Designing a minibinder against N-hydroxyarylamine O-acetyltransferase

The target is N-hydroxyarylamine O-acetyltransferase from Actinomycetes.

Target sequence: MDQSTVDKYLARIGAEAGDPLPVLQERHLLAIPFENLAIHLGEPISLDLDALMDKVITRRRGGFCYELNGLFAALLTALGHPVRLLAARVYGQDRLGPPLDHLALAVGDLLLDVGFGRFSRYPLRLDSFAEQQDPSGVFQLAEAEHGDIDVLQNGVPQYRLETRPRELTEFAAMCWWQQNSPDSGFTKSLTCSRLTADGRVTLSGTRLIHTVEGQRTEQELHGDTAVLAAYREHFGFDLDRVPVVRS

Starting binder sequence: SSSIYAKQARGYYAEYFIDSKDPEELRKVLKRFKESLEYLKSGKNPERYKSQIKLLEKNIKKVEKKL

Structure prediction before any mutation:
Amino acid sequence: MDQSTVDKYLARIGAEAGDPLPVLQERHLLAIPFENLAIHLGEPISLDLDALMDKVITRRRGGFCYELNGLFAALLTALGHPVRLLAARVYGQDRLGPPLDHLALAVGDLLLDVGFGRFSRYPLRLDSFAEQQDPSGVFQLAEAEHGDIDVLQNGVPQYRLETRPRELTEFAAMCWWQQNSPDSGFTKSLTCSRLTADGRVTLSGTRLIHTVEGQRTEQELHGDTAVLAAYREHFGFDLDRVPVVRS
Amino acid sequence: SSSIYAKQARGYYAEYFIDSKDPEELRKVLKRFKESLEYLKSGKNPERYKSQIKLLEKNIKKVEKKL
């Protein structure tokens, strides 16, 4: 990632090159939505860094975990941080998801994640089993099988982290599966979610959800005009058509 | 099917569903809280997670009152 690209990314998130990791992560989360719109608009998802820069920074879209953490890792590397890419399996309703189901980041003893959606605002410690306070809840690590680590949020396991470093290209097959399999949660649903200064805004299908200081409100949007306006207003997306989940 | 993860961004945050008006969402959240409670109580070091267990028990009671 060259300096011109770094400067555009930092401008997109309202950050500076010398900002500490907690600030860089928070600024990313405030600026860049978690979303799976491309799957439902028929837009290809590429893990090529130039394609990710164009989609997320230039065209001001978001993405899901492979895109967001893959791009964030490239920024942190260009800023001189020794980033490791870690695989995780997401805790589903009935079981752990498949290998490489999630991509998270580590720098030293810090876990960083801008690609899980509703997760920690700030990096977590990987070298402690003590409670860790965050605006998004109380986090804690638990030992799992084979040296893996379960990451808990308010007592609920979110994902099982593997500590072996990975390359972004290793996620390409699972990224394709997430886009195309009828068994993937991402082909079965439509979501766009962003951290706000006082909470979170989520458009889940046509349901607009605001959380303000722990208080949740919901509004069902009716008609294409209202949905397109919500994407523009809350996420900065100028869409040509409403994305629709096909079941 | 619509999984709770798919409706609420990837990061499952069951506390957002405590105030749901949909009984099906409440039952799924309750199931997740109970499974998480059992996971923590049956693990190697349950003493480390005492406050998380207390929080889950509180949230289970909250959801049960709404059902």
């Amino acid at each position: 990632m060259d300096q011109s690209t770094v400067d555009k990314y930092l401008a997109r998130i309202g950050a500076e090159a010398g900002d500490p990791l907690p600030v860089l992560q928070e600024r990313h989360l405030l600026a860049i939505p978690f979303e799976n719109l491309a799957i439902h608009l028929g837009e290809p998802i590429s893990l090529d860094l130039d394609a990710l820069m164009d989609k997320v920074i230039t065209r001001r879209r978001g993405g899901f975990c492979y895109e967001l953490n893959g791009l964030f890792a490239a920024l942190l590397t260009a800023l001189g941080h020794p980033v490791r890419l870690l695989a995780a399996r997401v805790y589903g309703q009935d079981r752990l998801g498949p290998p490489l189901d999630h991509l998270a980041l580590a720098v030293g003893d810090l876990l960083l994640d801008v690609g899980f959606g509703r997760f920690s605002r700030y990096p977590l410690r990987l070298d402690s089993f003590a409670e860790q306070q965050d605006p998004s809840g109380v986090f804690q690590l638990a030992e799992a099988e084979h040296g893996d680590i379960d990451v808990l949020q308010n007592g609920v396991p979110q994902y099982r982290l593997e500590t072996r470093p990975r390359e972004l290209t290793e996620f390409a097959a699972m990224c394709w599966w997430q886009q195309n399999s009828p068994d993937s949660g991402f082909t079965k649903s439509l979501t766009c979610s962003r951290l706000t200064a006082d909470g979170r805004v989520t458009l889940s299908g046509t349901r607009l959800i605001h959380t303000v200081e722990g208080q949740r409100t919901e509004q069902e949007l009716h008609g294409d005009t209202a949905v397109l306006a919500a994407y523009r207003e809350h996420f900065g997306f100028d869409l040509d058509r409403v994305p629709v989940v096909r079941s | 099917s619509s999984s709770i993860y798919a409706k609420q961004a990837r990061g499952y945050y069951a506390e957002y569903f405590i105030d749901s008006k949909d009984p099906e969402e409440l039952r799924k959240v309750l199931k997740r809280f109970k499974e998480s409670l059992e996971y923590l109580k049956s693990g190697k070091n349950p003493e480390r997670y005492k406050s998380q267990i207390k929080l889950l028990e509180k949230n289970i009671k909250k959801v049960e009152k709404k059902l």

All structures and effects on binding here are computed predictions, and none has been tested by experiment.

Round 1. Problem: In the starting binder, the first parent, loop residue Q8 has no steady target contact. Q52, in helix 2, hydrogen-bonds to the backbone of target V138 and G155 and rests against G155. What does Q8Y/Q52L do? Solution: The variant is predicted to bind far worse, so the parent stays. It cannot be placed reliably on the target. Leucine cannot form glutamine's side-chain hydrogen bonds and tyrosine adds bulk, but either swap could be responsible.

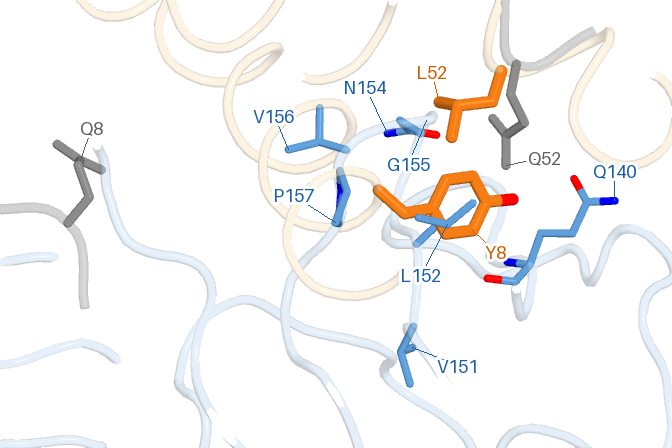
Q8Y/Q52L overlaid on the parent's pose, with old side chains in gray, new ones in orange and target residues, including Q140, G155 and V156, in blue. These views use one predicted model apiece and draw its polar contacts as dashes; the text counts only contacts that most of the models share.

Round 2. Problem: Binder F33, in helix 1, lies against target V156. Binder R48, in helix 2, touches target F129, forms a salt bridge with E143 and hydrogen-bonds through its backbone to Q140. How does F33I/R48K fare? Solution: Predicted binding is far worse, and neither swap is kept. No dependable bound structure emerges. The swaps preserve hydrophobicity and charge, so shape or reach may matter at one or both positions.

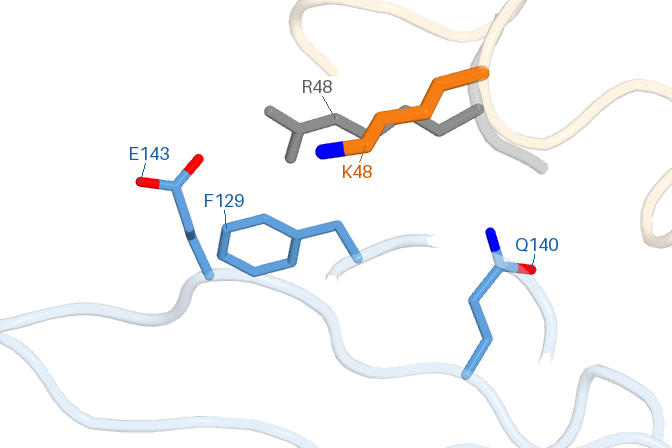
R48K overlaid on the parent's pose, beside target F129, Q140 and E143.

Round 3. Problem: Neither S1 nor Q8 in the binder's loop touches the target steadily. What follows from S1Q/Q8Y? Solution: This pair is predicted to bind far worse and is dropped. Its placement is uncertain, and the parent's contacts do not explain the loss. Suspicion falls on Q8Y, shared with round 1, though it has not been tried alone.

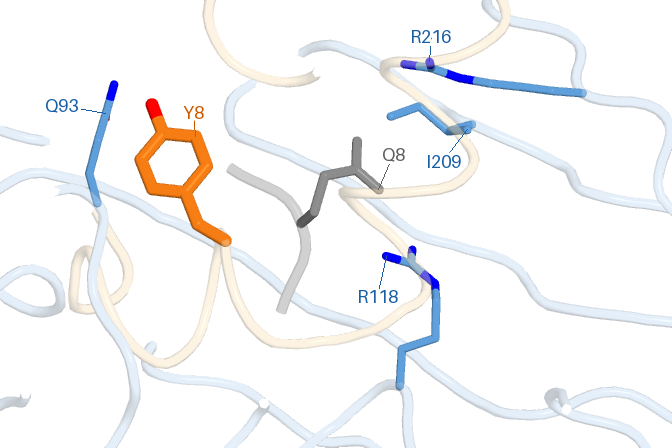
Q8Y overlaid on the parent's pose, with target Q93, R118, I209 and R216.

Round 4. Problem: Binder K28, in helix 1, grazes target Q93. Binder Y49, in helix 2, lies against target Q140 and A142 and hydrogen-bonds to the backbone of L141. What is the effect of K28R/Y49E? Solution: The parent stays, as the variant is predicted to bind far worse. Its contacts cannot be assigned with confidence. Replacing a packed aromatic ring with a negative charge near target E143 is a plausible cause, although K28R may contribute.

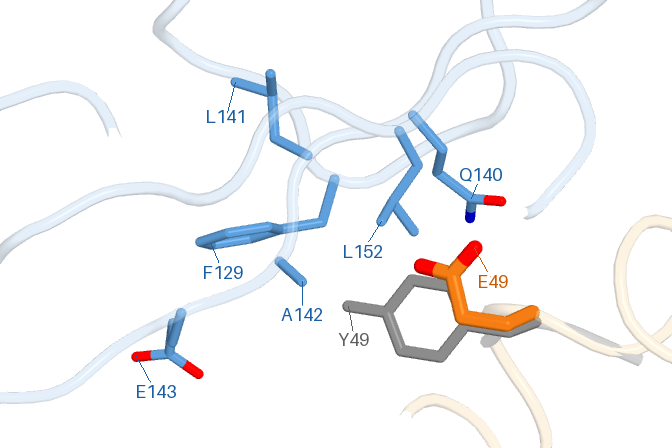
Y49E overlaid on the parent's pose, with target residues including Q140, L141, A142 and E143.

Round 5. Problem: Binder loop residue Y13 rests on target R118 and Q153. Binder R32, in helix 1, touches target V156 and hydrogen-bonds to the backbone of G92. How does Y13P/R32I compare? Solution: It is predicted to bind better and becomes the parent. P13 keeps the contact with R118 and I32 the one with V156, while those with Q153 and G92 disappear. Binder Y12 gains a hydrogen bond to target T202, and binder G11 loses its backbone bond to target F116. Proline may steady the loop, and isoleucine may suit the nonpolar valine, but their contributions cannot be separated.

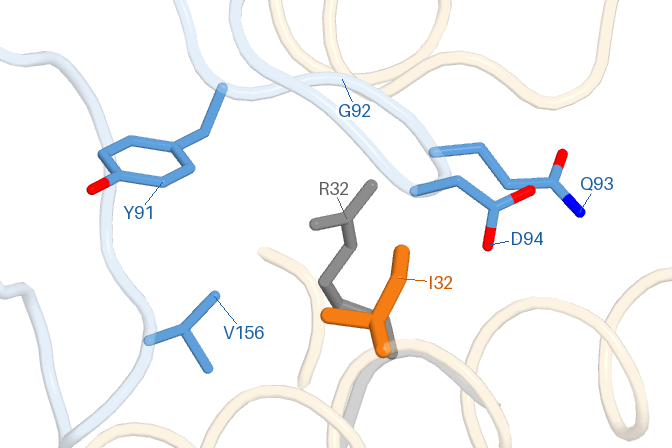
R32I with target Y91, G92, Q93, D94 and V156.

Round 6. Problem: Binder loop residue E15 touches and hydrogen-bonds to target N154. Binder Q52 now lies against target N154 and G155, bonding to the latter's backbone. What happens with E15N/Q52N? Solution: Binding is predicted to be far worse, leaving the parent in place. The model finds no convincing fit. Both side chains shorten, so one or both may fall short of their partners, and position 15 also loses its charge.

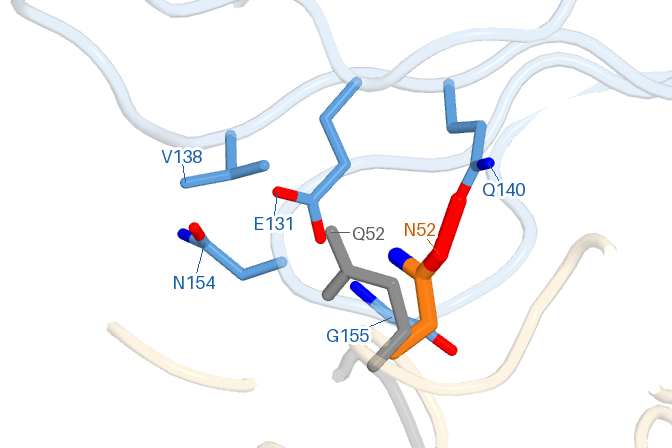
Q52N with target E131, V138, Q140, N154 and G155.

Round 7. Problem: Binder S36, in helix 1, sits against target V156, and binder Q52 meets target N154 and G155 as before. What does S36A/Q52G do? Solution: Predicted binding is about the same, and the parent is retained. A36 still touches V156, G52 only brushes G155, and binder Y5 gains contact with target Q93. The glutamine side chain thus seems dispensable in this setting. Its loss alone probably does not explain rounds 1 and 6, which points toward the accompanying swaps or the particular replacements.

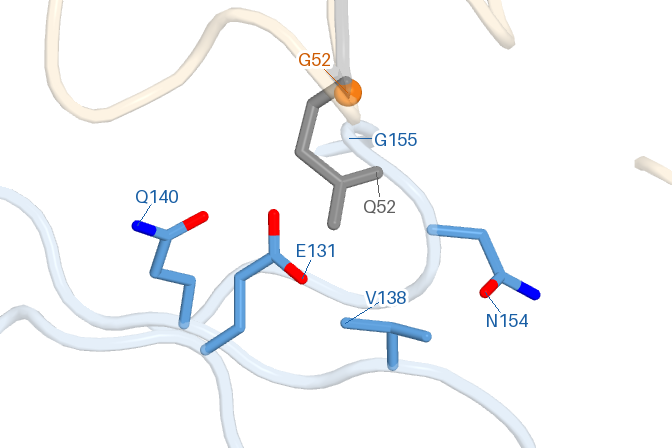
Q52G with target E131, V138, Q140, N154 and G155.

Round 8. Problem: Binder E15 bonds to target N154, while binder R48 engages target F129, Q140 and E143. How does E15N/R48K fare? Solution: The pair is predicted to bind far worse and is set aside. No trustworthy bound arrangement is found. Each swap has already appeared in a large loss with a different partner, so both are suspect. Lysine may be a poor substitute for arginine's flat, branched tip beside F129 and E143.

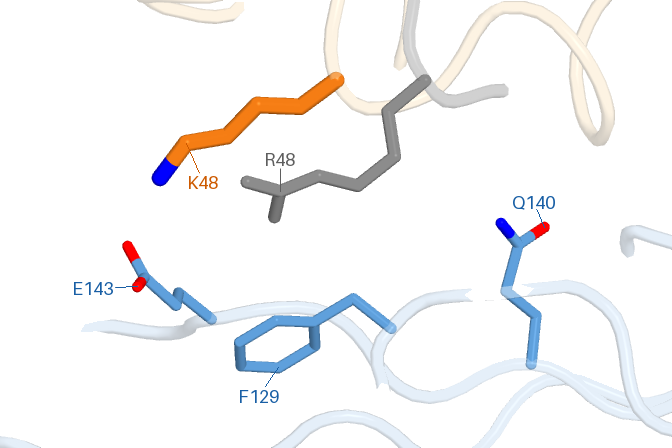
R48K with target F129, Q140 and E143.

Round 9. Problem: Binder Y49 lies against target Q140, A142 and L152 and bonds to the backbone of L141. Binder L56, also in helix 2, touches target G155. What comes of Y49N/L56V? Solution: The variant is predicted to bind worse, so the parent stands. V56 still reaches G155, but N49 merely grazes Q140. Binder Y39 gains contact with target L152, while binder I32 and Q52 lose their packing against target V156 and N154, respectively. Together with round 4, this suggests that the patch favors a large aromatic side chain, though neither round isolates it.

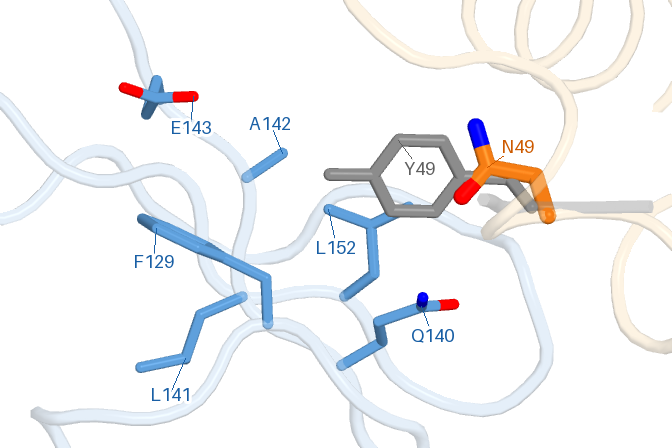
Y49N with target residues including Q140, L141, A142 and L152.

Round 10. Problem: The parent has E15 bonded to target N154, and R48 against target F129, Q140 and E143. What is the effect of E15T/R48V? Solution: Far worse binding is predicted, and both swaps are discarded. Where the variant sits is unclear. Valine cannot form a salt bridge and threonine has less reach than glutamate, which fits a need for a long, charged side chain at one or both sites.

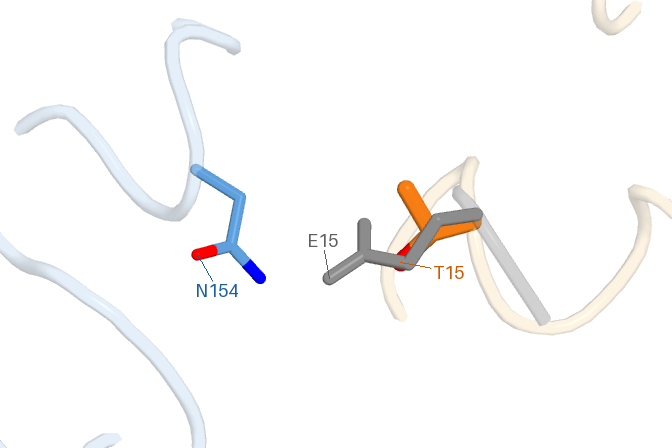
E15T overlaid on the parent's pose, beside target N154.

Round 11. Problem: In the binder's loop, Q8 now lightly touches target F34 and Q158, and binder G11 brushes target R118 and R200. How does Q8V/G11W compare? Solution: It is predicted to bind far worse, and the parent is unchanged. The modeled complex is too uncertain to give contacts. Tryptophan may crowd the interface or prevent a bend that glycine allows, and branched valine may also disturb the loop.

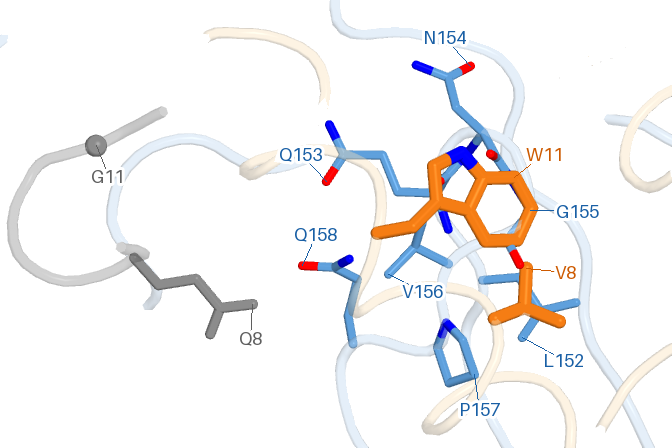
Q8V/G11W overlaid on the parent's pose, with target residues L152 through Q158.

Round 12. Problem: Binder S3 has no steady contact. Binder loop residue R10, which formed a salt bridge with target D101 in the starting design, only skims target T191 and S193 in the parent. What does S3A/R10Y do? Solution: Predicted binding is essentially unchanged, and the swaps are not carried forward. A3 finds no steady partner, while Y10 settles against T191. Neither original side chain appears to contribute much in this pose.

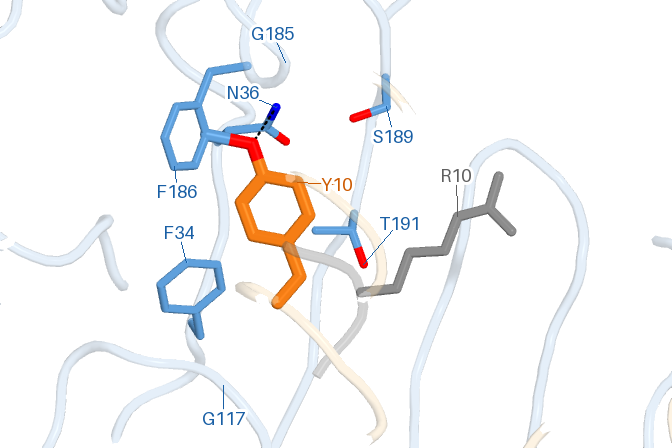
R10Y, with the parent overlaid on the new pose, near target residues including F186, S189 and T191.

Round 13. Problem: Binder A9, in the opening loop, and G43, in the loop between the helices, both lack steady target contacts. What happens with A9I/G43L? Solution: The variant is predicted to bind better and takes over as parent. L43 rests on target A142, while I9 has no steady contact. The binder shifts, bringing its S1 against target V90 and D101, with a backbone hydrogen bond to D101. Binder E35 moves away from the like charge of target D94, and binder F33 and Y39 lose contact with target V156 and A142, respectively. Added nonpolar packing, an anchored chain end and reduced repulsion could all help, but neither swap can be credited alone.

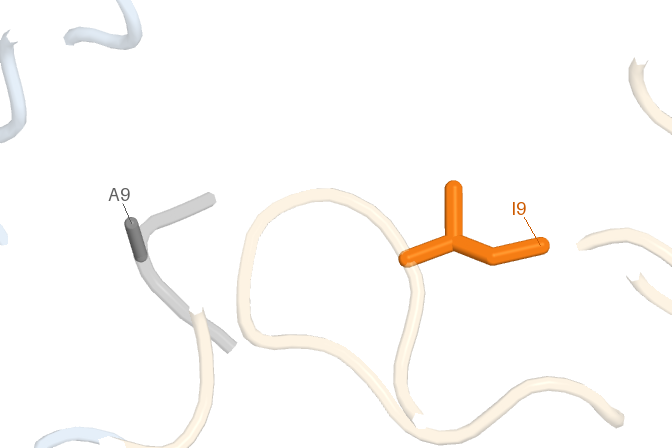
A9I, with the parent overlaid on the new pose and no target residue near enough to draw.

Round 14. Problem: Binder loop residue F17 lies against target R216. Binder Q52 touches target N154 and G155 and hydrogen-bonds to E131 and the G155 backbone. How does F17L/Q52R fare? Solution: Binding is predicted to be far worse, so the parent remains. The variant has no reliable placement. Leucine may pack against arginine less well than a flat ring does, or R52 may be too large for its site despite the acidic E131 nearby.

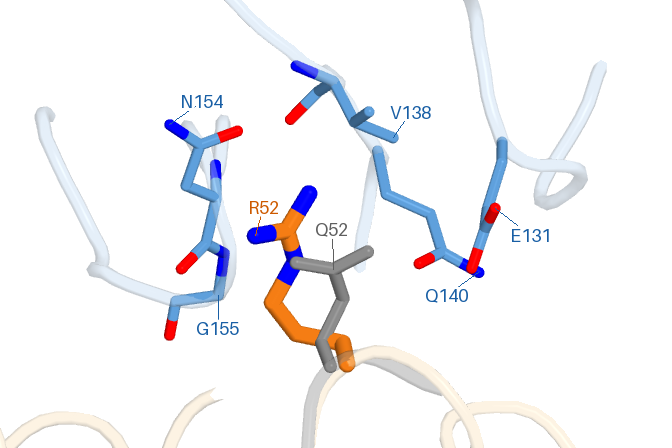
Q52R overlaid on the parent's pose, with target E131, V138, Q140, N154 and G155.

Round 15. Problem: Binder Q8 now touches and hydrogen-bonds to target Q158, and its backbone bonds to target Q93. Binder P13 rests on target R118. What follows from Q8S/P13N? Solution: This variant is predicted to bind worse and is not kept. S8 has no steady contact, and N13 only grazes R118. The binder shifts, its S1 leaves target V90 and D101, and its E35 again approaches target D94. These changes undo part of round 13, suggesting that Q8, P13 or both help hold the loop in place.

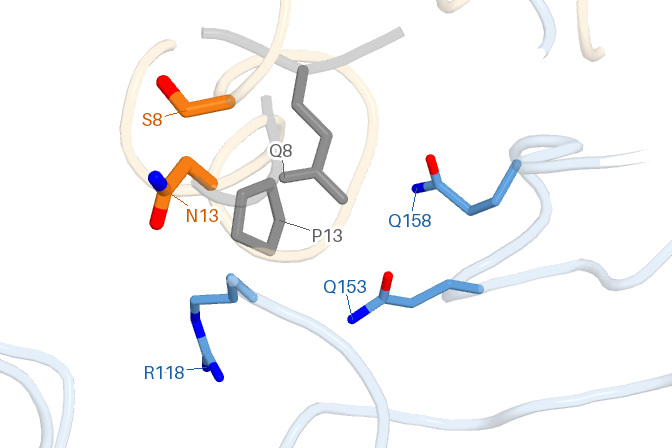
Q8S/P13N with target R118, Q153 and Q158.

The best design overall carries A9I/Y13P/R32I/G43L, from rounds 5 and 13. It is predicted to bind far better than the starting design, and its interface is modeled with confidence.

Final binder sequence: SSSIYAKQIRGYPAEYFIDSKDPEELRKVLKIFKESLEYLKSLKNPERYKSQIKLLEKNIKKVEKKL

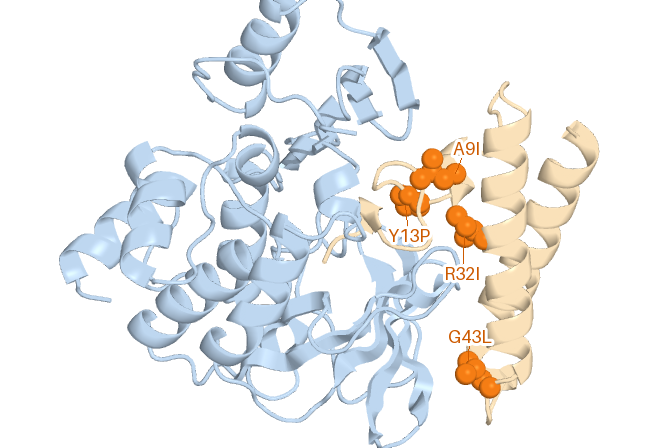
The whole final complex, with the target in pale blue, the binder in pale orange and the side chains that differ from the start as orange spheres.

The predictions favor a binder whose helices cover the target strands around Q140 to E143 and D150 to P157. On the binder, that means an aromatic Y49 against target Q140, A142 and L152, a long, positive R48 beside target F129 and E143, and a nonpolar L43 on target A142. Binder Y39 hydrogen-bonds to target D150, while nonpolar I32 and a small residue at binder position 36 meet target V156.

In the binder's loop, the favored arrangement places S1 against target D101 and a rigid P13 on target R118. Binder Q8, Y12 and E15 supply hydrogen bonds to target Q158, T202 and N154, respectively, and the ring of binder F17 lies on target R216.

Because the swaps come in pairs, advice on any single position is an inference. The predictions discourage shortening binder E15 or R48, putting a smaller polar or acidic residue at 49, replacing Q8, adding bulk at G11, or bringing E35 close to target D94. Binder position 52 tolerates glycine alongside S36A, whereas the variants with leucine, asparagine or arginine there are all predicted to bind far worse.